# Mutating an antibody Fv against a Blautia DUF2513 domain-containing protein

The target is a DUF2513 domain-containing protein from Blautia, possibly just one domain of it: MKRNWALINSIVKTIAESDKDIFGVNDFKSAENSEEEVKYTLKLMLDRGLVFDETTRYGVVQVGQLTWMGQNYYEDKGHQKMCERL

The starting Fv has a heavy chain (HC) and a light chain (LC), each numbered sequentially: VH: QVQLQESGPGLVKPSETLSLTCTVSGGSVSDLSYSWGWIRQPPGKGLEWIGSILGEEFAKYNPSLKSRVTISVDTSKNQFSLKMNSMTAADTAVYYCARGPGGGGGRPSPKGAGSFQYWGQGTLVTVSS VL: QSALTQPPSVSGAPGQRVAISCTGSSASSGSRKYFHWYQQLPRTAPKLLIYGNDERPSGVPDRFSGSQSGTSASLVITGLQPEDEADYFCQSQDIKRFIVVFGTGTKVTVL

Computed backbone of the complex, before any changes:
Amino acid sequence: MKRNWALINSIVKTIAESDKDIFGVNDFKSAENSEEEVKYTLKLMLDRGLVFDETTRYGVVQVGQLTWMGQNYYEDKGHQKMCERL
Amino acid sequence: QVQLQESGPGLVKPSETLSLTCTVSGGSVSDLSYSWGWIRQPPGKGLEWIGSILGEEFAKYNPSLKSRVTISVDTSKNQFSLKMNSMTAADTAVYYCARGPGGGGGRPSPKGAGSFQYWGQGTLVTVSS
Amino acid sequence: QSALTQPPSVSGAPGQRVAISCTGSSASSGSRKYFHWYQQLPRTAPKLLIYGNDERPSGVPDRFSGSQSGTSASLVITGLQPEDEADYFCQSQDIKRFIVVFGTGTKVTVL
């Protein structure tokens, strides 16, 4: 599976603009983005440190708010430059 | 294992600019797993966060100081620096550099966010005419 | 200049229990608040004592403990020892804005 930048940006925007503490796959799946693609994308964002890890002790993938790096990604005027560092 | 050491002038005249440097050994200032901060303490008083930097470009500052503070990184020397303009007697303090979690790198835990585990020994800066 | 409010001083005899409060404003909706605690011995840099409300770094004795409730945090020292005489600072970070705030500090005196 490969990076879906549109999905990454949508997730980052949703988290940045939300008051929720914790997000899961069901918060982002849609007709355009399957559960499997959302799960892959959330794991990629965790591995790159864009979001805090809130994965349950039973392994259910969950993410928290944006980390400082994630907030910089949301605010960055040059998204590709930030992604090359990731 | 990481060590931080502040360096710079101990005396600054009023209205002039303070420049301090923190030299890092046993780690890299460009490691996005960590953030690098400046904290000060006036003699006999409490701690005040000045600002922190993540990587070379991502700085956050204490809102009360933001208009006159810049933090920067020199990766070739493995250093980060504080510049503070328009110094007054109220800025007399011990200045510390410190390392905390950055949020970069794999699967960051929220519990340590904003903490500072490693500190320099501090340097006294006196503002006197 | 938002600071976290701490009592200026507390004291206890060796072996006793002391508690230090740390009070701030409510977290914004959707933010997590984690409080950290530092011990500062005379003429030394602060040392991280507790992070994430209740976690002890390696080397910190278990007689130091922390807790959080609402916008307040507490540091408890049991079995008070002469070497615990120091200044103690709480600290938090706004998770959305990444602004760090320290507490006003508490001097612990061992009688």

Every structure and binding change here is a computed prediction, and nothing has been measured.

## HC L54F/R107D

HC L54 rests against target W68 and M69. HC R107 forms salt bridges with target D47 and D53, hydrogen-bonds to T55 and contacts L46. Is this mutant beneficial, detrimental or neutral?

Prediction: Detrimental. No reliable binding arrangement emerges. Aspartate probably repels the acidic pair that arginine attracted, though L54F may contribute. The starting design remains the incumbent, the best so far.

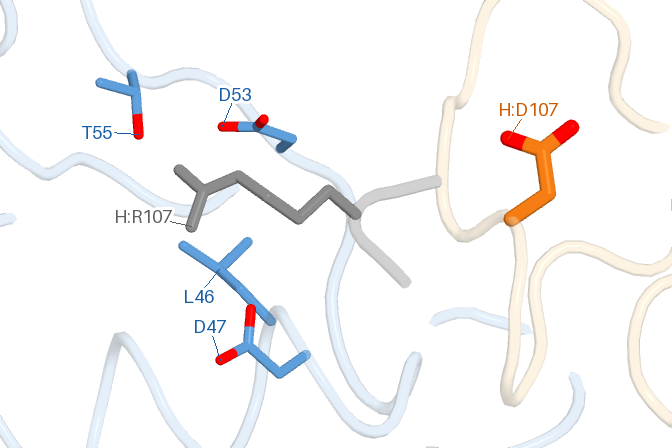
HC R107D overlaid on the earlier pose near target L46, D47, D53 and T55, with the old side chain gray, the new one orange and target residues blue. In every panel, a dashed line is a polar contact in that particular model; the text goes by what most predictions agree on, which may be fewer bonds.

## HC G106R and LC S31K

HC G106 grazes target L46 and D47, and LC S31 grazes target D21. Does this mutant improve binding?

Prediction: Yes, a large improvement, making it the incumbent. HC R106 lies against target D47, and the backbone of HC G103 gains a hydrogen bond to target T67. LC K31 makes no steady contact. Added positive charge near acidic residues plausibly helps, but neither mutation is tested alone.

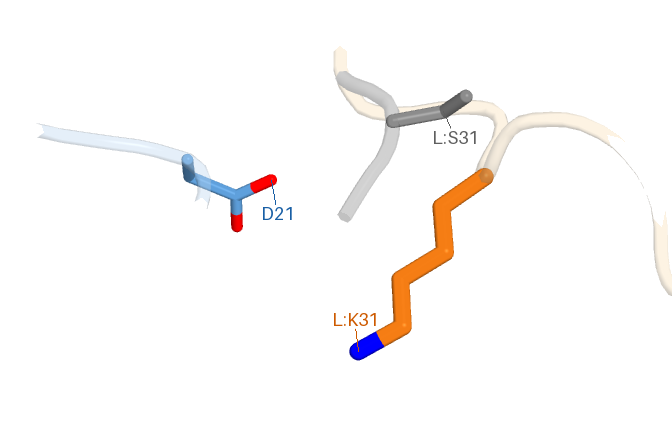
LC S31K beside target D21.

## HC R107Y/P110R and LC Q93M

HC R107 bridges target D47 and D53, HC P110 touches target F52, and LC Q93 has no steady partner. Does this mutant hold the target any differently?

Prediction: Yes, it holds on better and becomes the incumbent. HC Y107 gives up the salt bridges but lies against target L46, D47 and D53, keeping the backbone bond to L46. HC R110 still meets target F52, and LC M93 stays off the interface. The ring's packing may compensate for the lost charge.

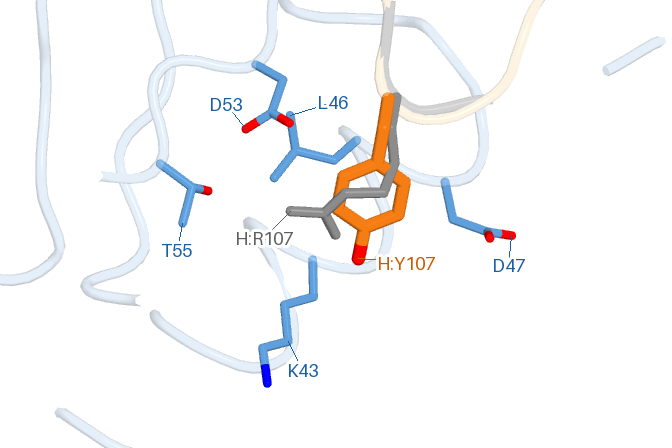
HC R107Y among target K43, L46, D47, D53 and T55.

## HC K60T/G103K and LC G30S

HC K60 leans on target W68. HC G103 skims target G49, T67 and M69, and LC G30 skims target D19 and D21. Is this a worse binder than the incumbent?

Prediction: Yes, far worse, and its placement is uncertain. Threonine may fall short of target W68, or lysine may crowd a spot that suits glycine.

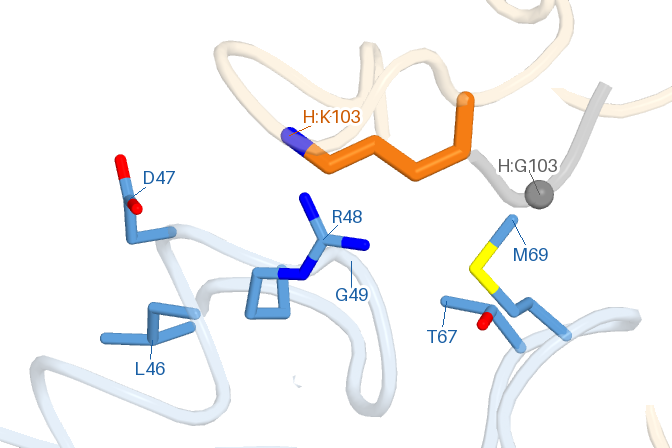
HC G103K near target G49, T67 and M69.

## HC L54A and LC F98L

HC L54 covers target W68 and M69, while LC F98 contacts target T67, W68 and Q71. Before we order this mutant, does it hurt binding?

Prediction: Yes, binding suffers badly. HC A54 loses target M69 and LC L98 loses target T67, although new contacts appear elsewhere, including a salt bridge from HC R110 to target E54. Uncovering the hydrophobic M69 is a plausible cost, but the two mutations cannot be separated.

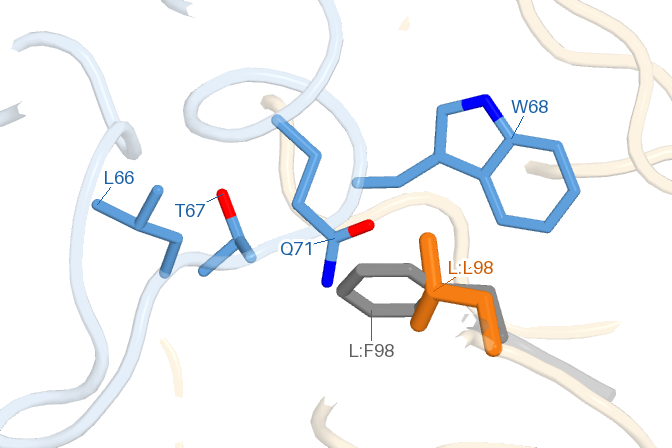
LC F98L beside target L66, T67, W68 and Q71.

## HC L32P/I53L and LC G30R

HC L32 contacts target M69. HC I53 brushes target W68, and LC G30 brushes target D19 and D21. Which label fits: beneficial, detrimental or neutral?

Prediction: Strongly detrimental. Neither new HC residue holds a steady contact, LC R30 remains marginal, and LC K96 loses its hydrogen bond to target Q65. Proline may distort its loop as well as abandoning M69.

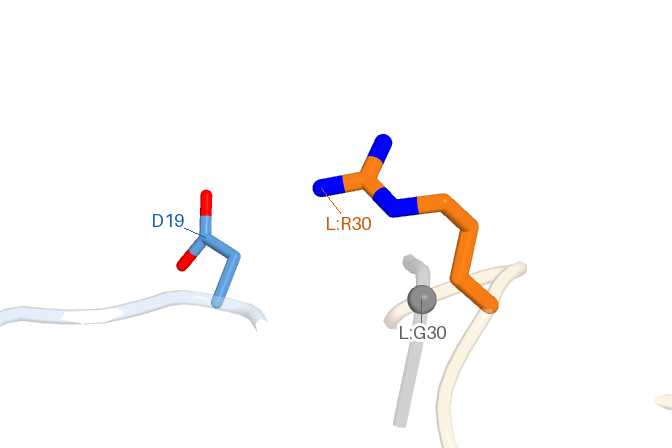
LC G30R near target D19.

## HC G100A and LC F98V

HC G100 has no steady target contact, and LC F98 sits against target T67, W68 and Q71. Is this mutant an improvement?

Prediction: Yes, and it takes over as incumbent. LC V98 keeps only target W68, HC A100 makes no steady contact, and LC K96 lets go of target Q65. However, HC F58 now reaches target W68, and HC G103 and G105 form backbone hydrogen bonds with target M69 and G49, respectively. Either mutation might help the long CDR-H3 loop settle closer.

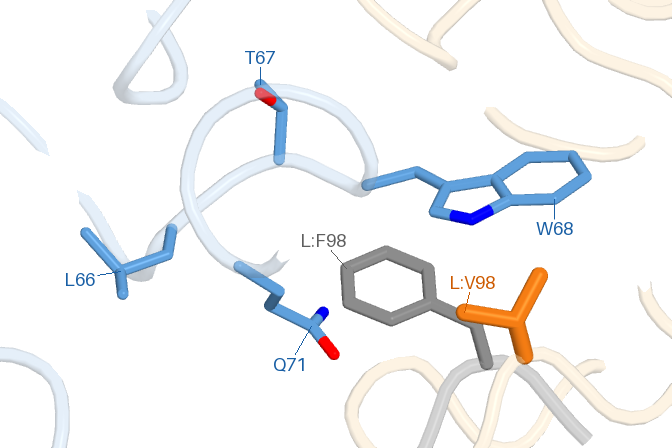
LC F98V beside target L66, T67, W68 and Q71.

## HC Y107R and LC V98F

Both mutations restore starting residues. HC Y107 lies across target L46, D47 and D53, and LC V98 touches target W68. Does the grip change?

Prediction: Yes, it loosens. The original salt bridges and aromatic contacts return, and LC K96 gains hydrogen bonds to target I15 and Q65, so the contacts do not explain the decline. The tyrosine and valine are favored as a pair.

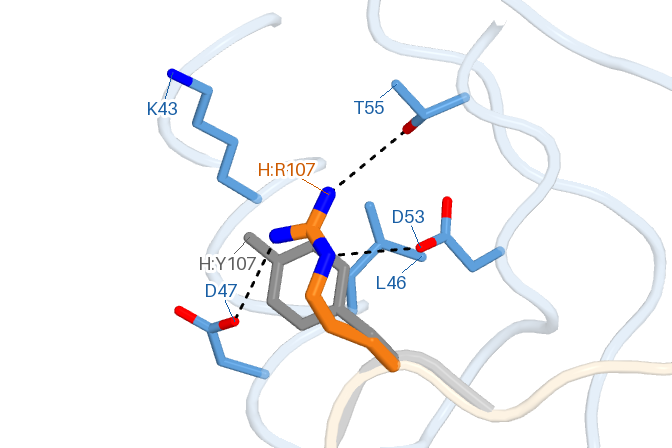
HC Y107R among target K43, L46, D47, D53 and T55.

## HC G105A/R110E

HC G105 bonds backbone to backbone with target G49, and HC R110 rests on target F52. Does this mutant bind worse than the incumbent?

Prediction: Yes, it binds worse. HC A105 loses that bond, and LC R32 loses a salt bridge to target D21. HC E110 keeps target F52 but brings negative charge close to target E54. Repulsion and a displaced loop could both contribute.

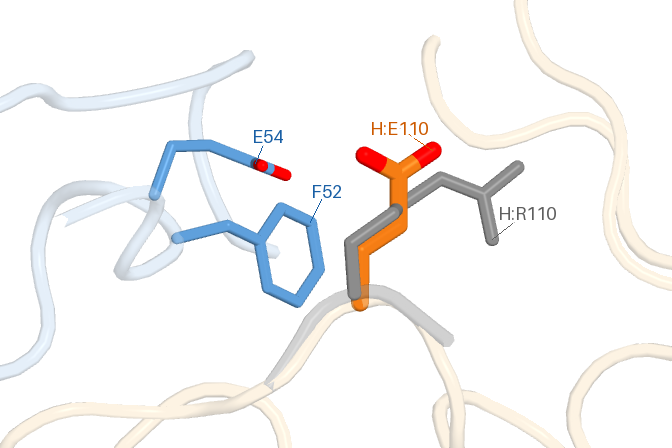
HC R110E beside target F52 and E54.

## HC F58Y/P108G

HC F58 contacts target W68, M69, N72 and M82. HC P108 nestles against target G49, V51, F52 and T67, with a backbone bond to D53. Would these mutations hurt binding?

Prediction: Yes, severely. HC Y58 loses target W68 and M69, and HC G108 merely grazes target F52. HC G105 and Y107 lose their backbone bonds too, suggesting that proline's rigid ring holds this stretch in place.

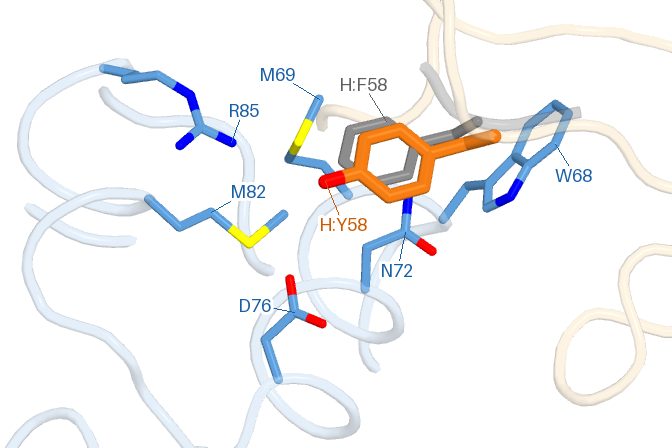
HC F58Y near target W68, M69, N72 and M82.

## HC G102R/R106K

HC G102 lightly touches target F52 and T67, while HC R106 now forms a salt bridge with target D47. Beneficial, detrimental or neutral?

Prediction: Highly detrimental, with no dependable model of the complex. Lysine preserves the charge, so the cause may be crowding at HC 102 or the loss of arginine's broad hydrogen-bonding tip.

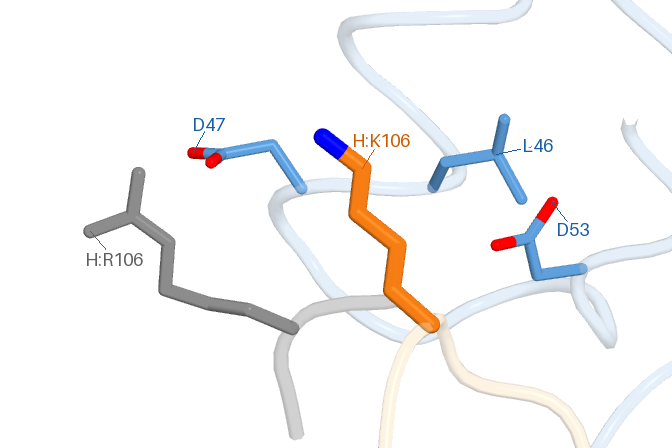
HC R106K overlaid on the earlier pose near target L46, D47 and D53.

## HC S52A/G104N and LC I95R

HC S52 touches target W68, and HC G104 skims target G49, T67 and M69. LC I95 contacts target F52, and its backbone bonds to target Q71. Does binding improve?

Prediction: No, a large regression, and the Fv finds no convincing position. Arginine may fit poorly in isoleucine's place against F52, though either HC mutation could be responsible.

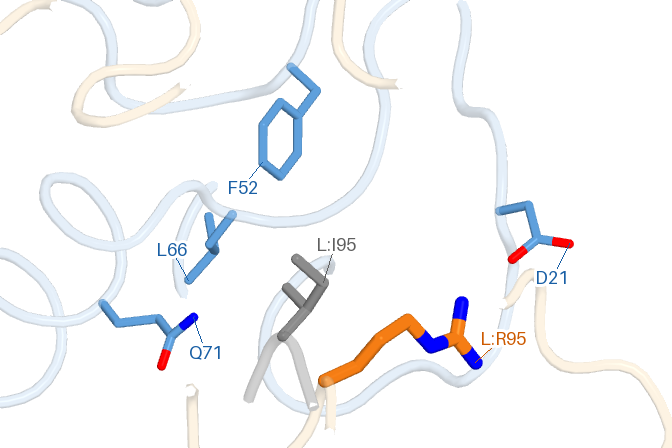
LC I95R overlaid on the earlier pose near target D21, F52, L66 and Q71.

## HC G103F/Y107F

HC G103 makes backbone bonds with target W68 and M69. HC Y107 covers target L46, D47 and D53. Does this mutant hold on any differently?

Prediction: Yes, its hold is far weaker and its placement doubtful. Y107F removes only a hydroxyl, so the likelier problem is a bulky ring where the HC backbone hugs the target.

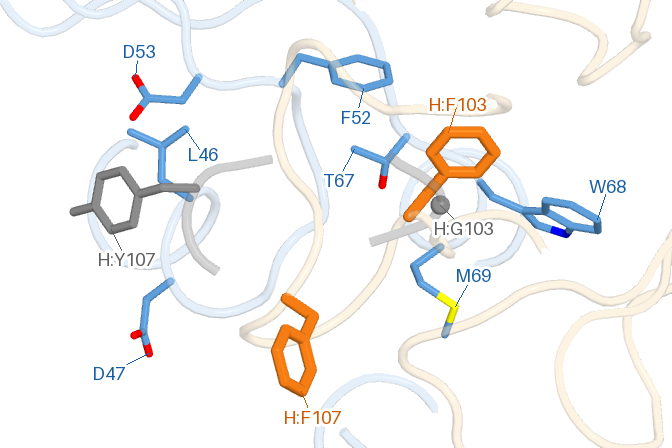
HC G103F/Y107F near target L46, D47, D53, W68 and M69.

## HC G104P and LC V98Y

HC G104 passes lightly over target G49, T67 and M69, and LC V98 meets target W68. Is this mutant the weaker binder?

Prediction: Yes, by a wide margin, with no trustworthy arrangement. Proline may forbid a bend that glycine allows. Phenylalanine fits at LC 98 in other designs, so ring size alone is an unlikely explanation.

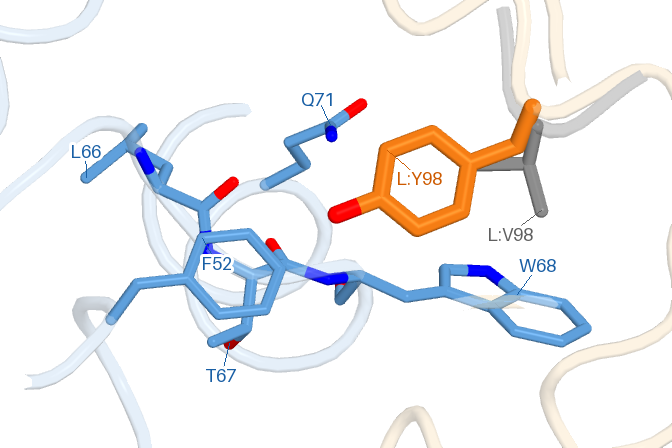
LC V98Y overlaid on the earlier pose near target T67, W68 and Q71.

## HC S52L/P108K

HC S52 sits against target W68, and HC P108 fits among target G49, V51, F52 and T67. Before ordering, should we expect binding to suffer?

Prediction: Yes, greatly, and the complex cannot be modelled reliably. Leucine may crowd W68, while lysine, like glycine before it, lacks proline's compact, rigid ring.

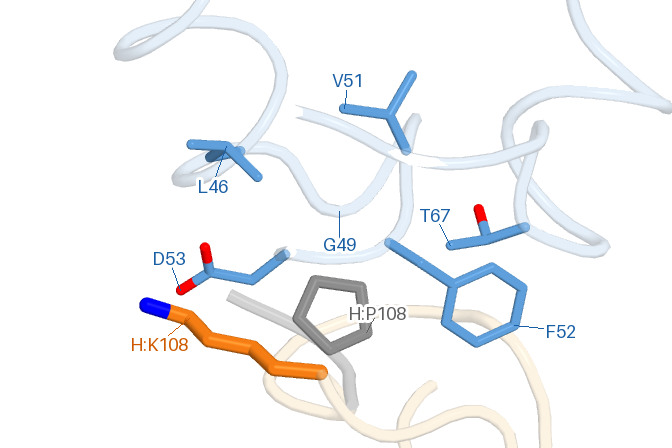
HC P108K near target G49, V51, F52, D53 and T67.

## HC E57W/K60W/G103W

HC E57 grazes target R85, HC K60 lies along target W68, and HC G103 bonds to the target backbone at W68 and M69. Are these tryptophans beneficial, detrimental or neutral?

Prediction: Very detrimental, leaving the binding position unresolved. So much added bulk probably obstructs the approach to W68, though no single mutation can be blamed.

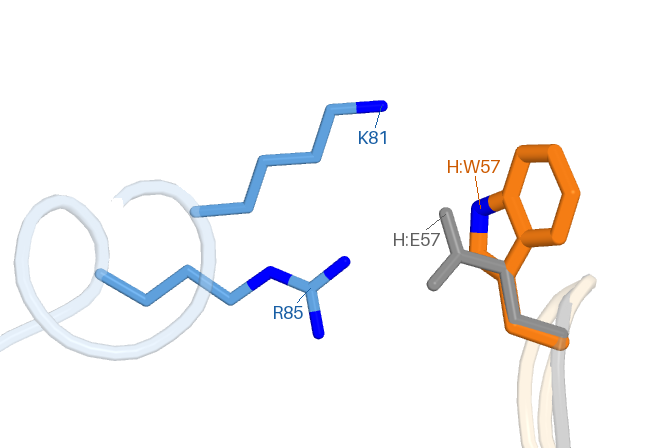
HC E57W overlaid on the earlier pose near target K81 and R85.

## HC F58Y/G103N

HC F58 spans target W68, M69, N72 and M82, and HC G103 makes backbone bonds to target W68 and M69. Is this mutant a step up?

Prediction: No, a regression. HC Y58 gains a hydrogen bond to target D76 but again leaves W68 and M69. HC N103 touches target T67 and W68 without glycine's backbone bonds, and HC G105 releases target G49. The new contacts apparently cannot replace the close backbone fit.

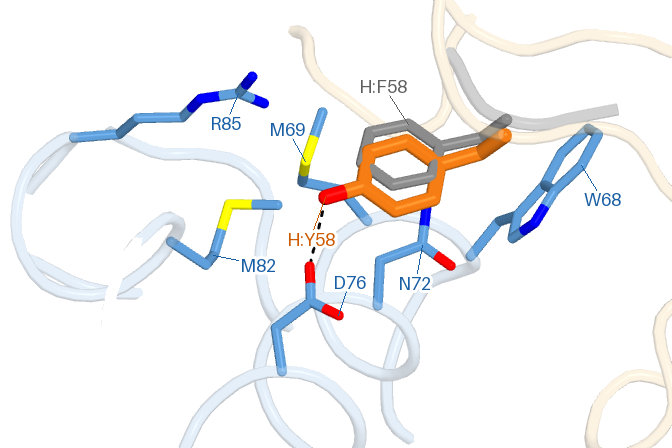
HC F58Y near target W68, M69, N72, D76 and M82.

## HC Y107K and LC K96S

HC Y107 rests on target L46, D47 and D53, and LC K96 hydrogen-bonds to the backbone of target A16. Does the hold change?

Prediction: Yes, it weakens. HC K107 keeps target L46 and D53 but loses D47 and forms no salt bridge. LC S96 loses target A16 and only brushes Q71. Either loss could matter.

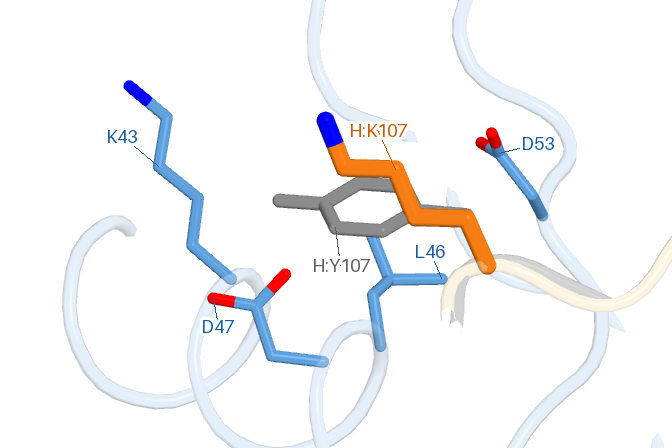
HC Y107K among target K43, L46, D47 and D53.

## The final design

The best design carries HC G100A/G106R/R107Y/P110R and LC S31K/Q93M/F98V. It has a confidently modelled interface and is predicted to bind far better than the start.

Its sequence is: VH: QVQLQESGPGLVKPSETLSLTCTVSGGSVSDLSYSWGWIRQPPGKGLEWIGSILGEEFAKYNPSLKSRVTISVDTSKNQFSLKMNSMTAADTAVYYCARAPGGGGRYPSRKGAGSFQYWGQGTLVTVSS VL: QSALTQPPSVSGAPGQRVAISCTGSSASSGKRKYFHWYQQLPRTAPKLLIYGNDERPSGVPDRFSGSQSGTSASLVITGLQPEDEADYFCQSMDIKRVIVVFGTGTKVTVL

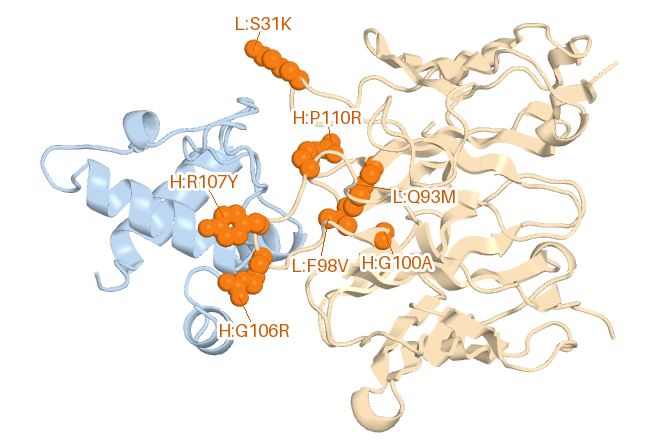
The final complex, with the target pale blue, the binder pale orange and side chains that differ from the start as orange spheres.

## What this target wants

Because the mutations came in groups, these preferences are inferences. The predictions favor hydrophobic cover over target W68 and M69, from HC L32, L54 and F58 and a compact LC V98. Small HC S35 and S52 and the long HC K60 complete the surround of W68.

In CDR-H3, they favor glycines at HC 102 to 105, with G103 and G105 bonding directly to the target backbone. Next come HC R106 for target D47, HC Y107 across target L46, D47 and D53, and a rigid HC P108. That proline shares target F52 with HC R110, HC A113 and LC I95. At the edge, LC R32 pairs with target D21 and E54, and LC K96 reaches the backbone of target A16.

The predictions argue against acidic residues at HC 107 or 110, uncovering target M69, replacing HC P108, and adding side chains to the glycine run, above all at HC 103, where every mutant tried falls behind.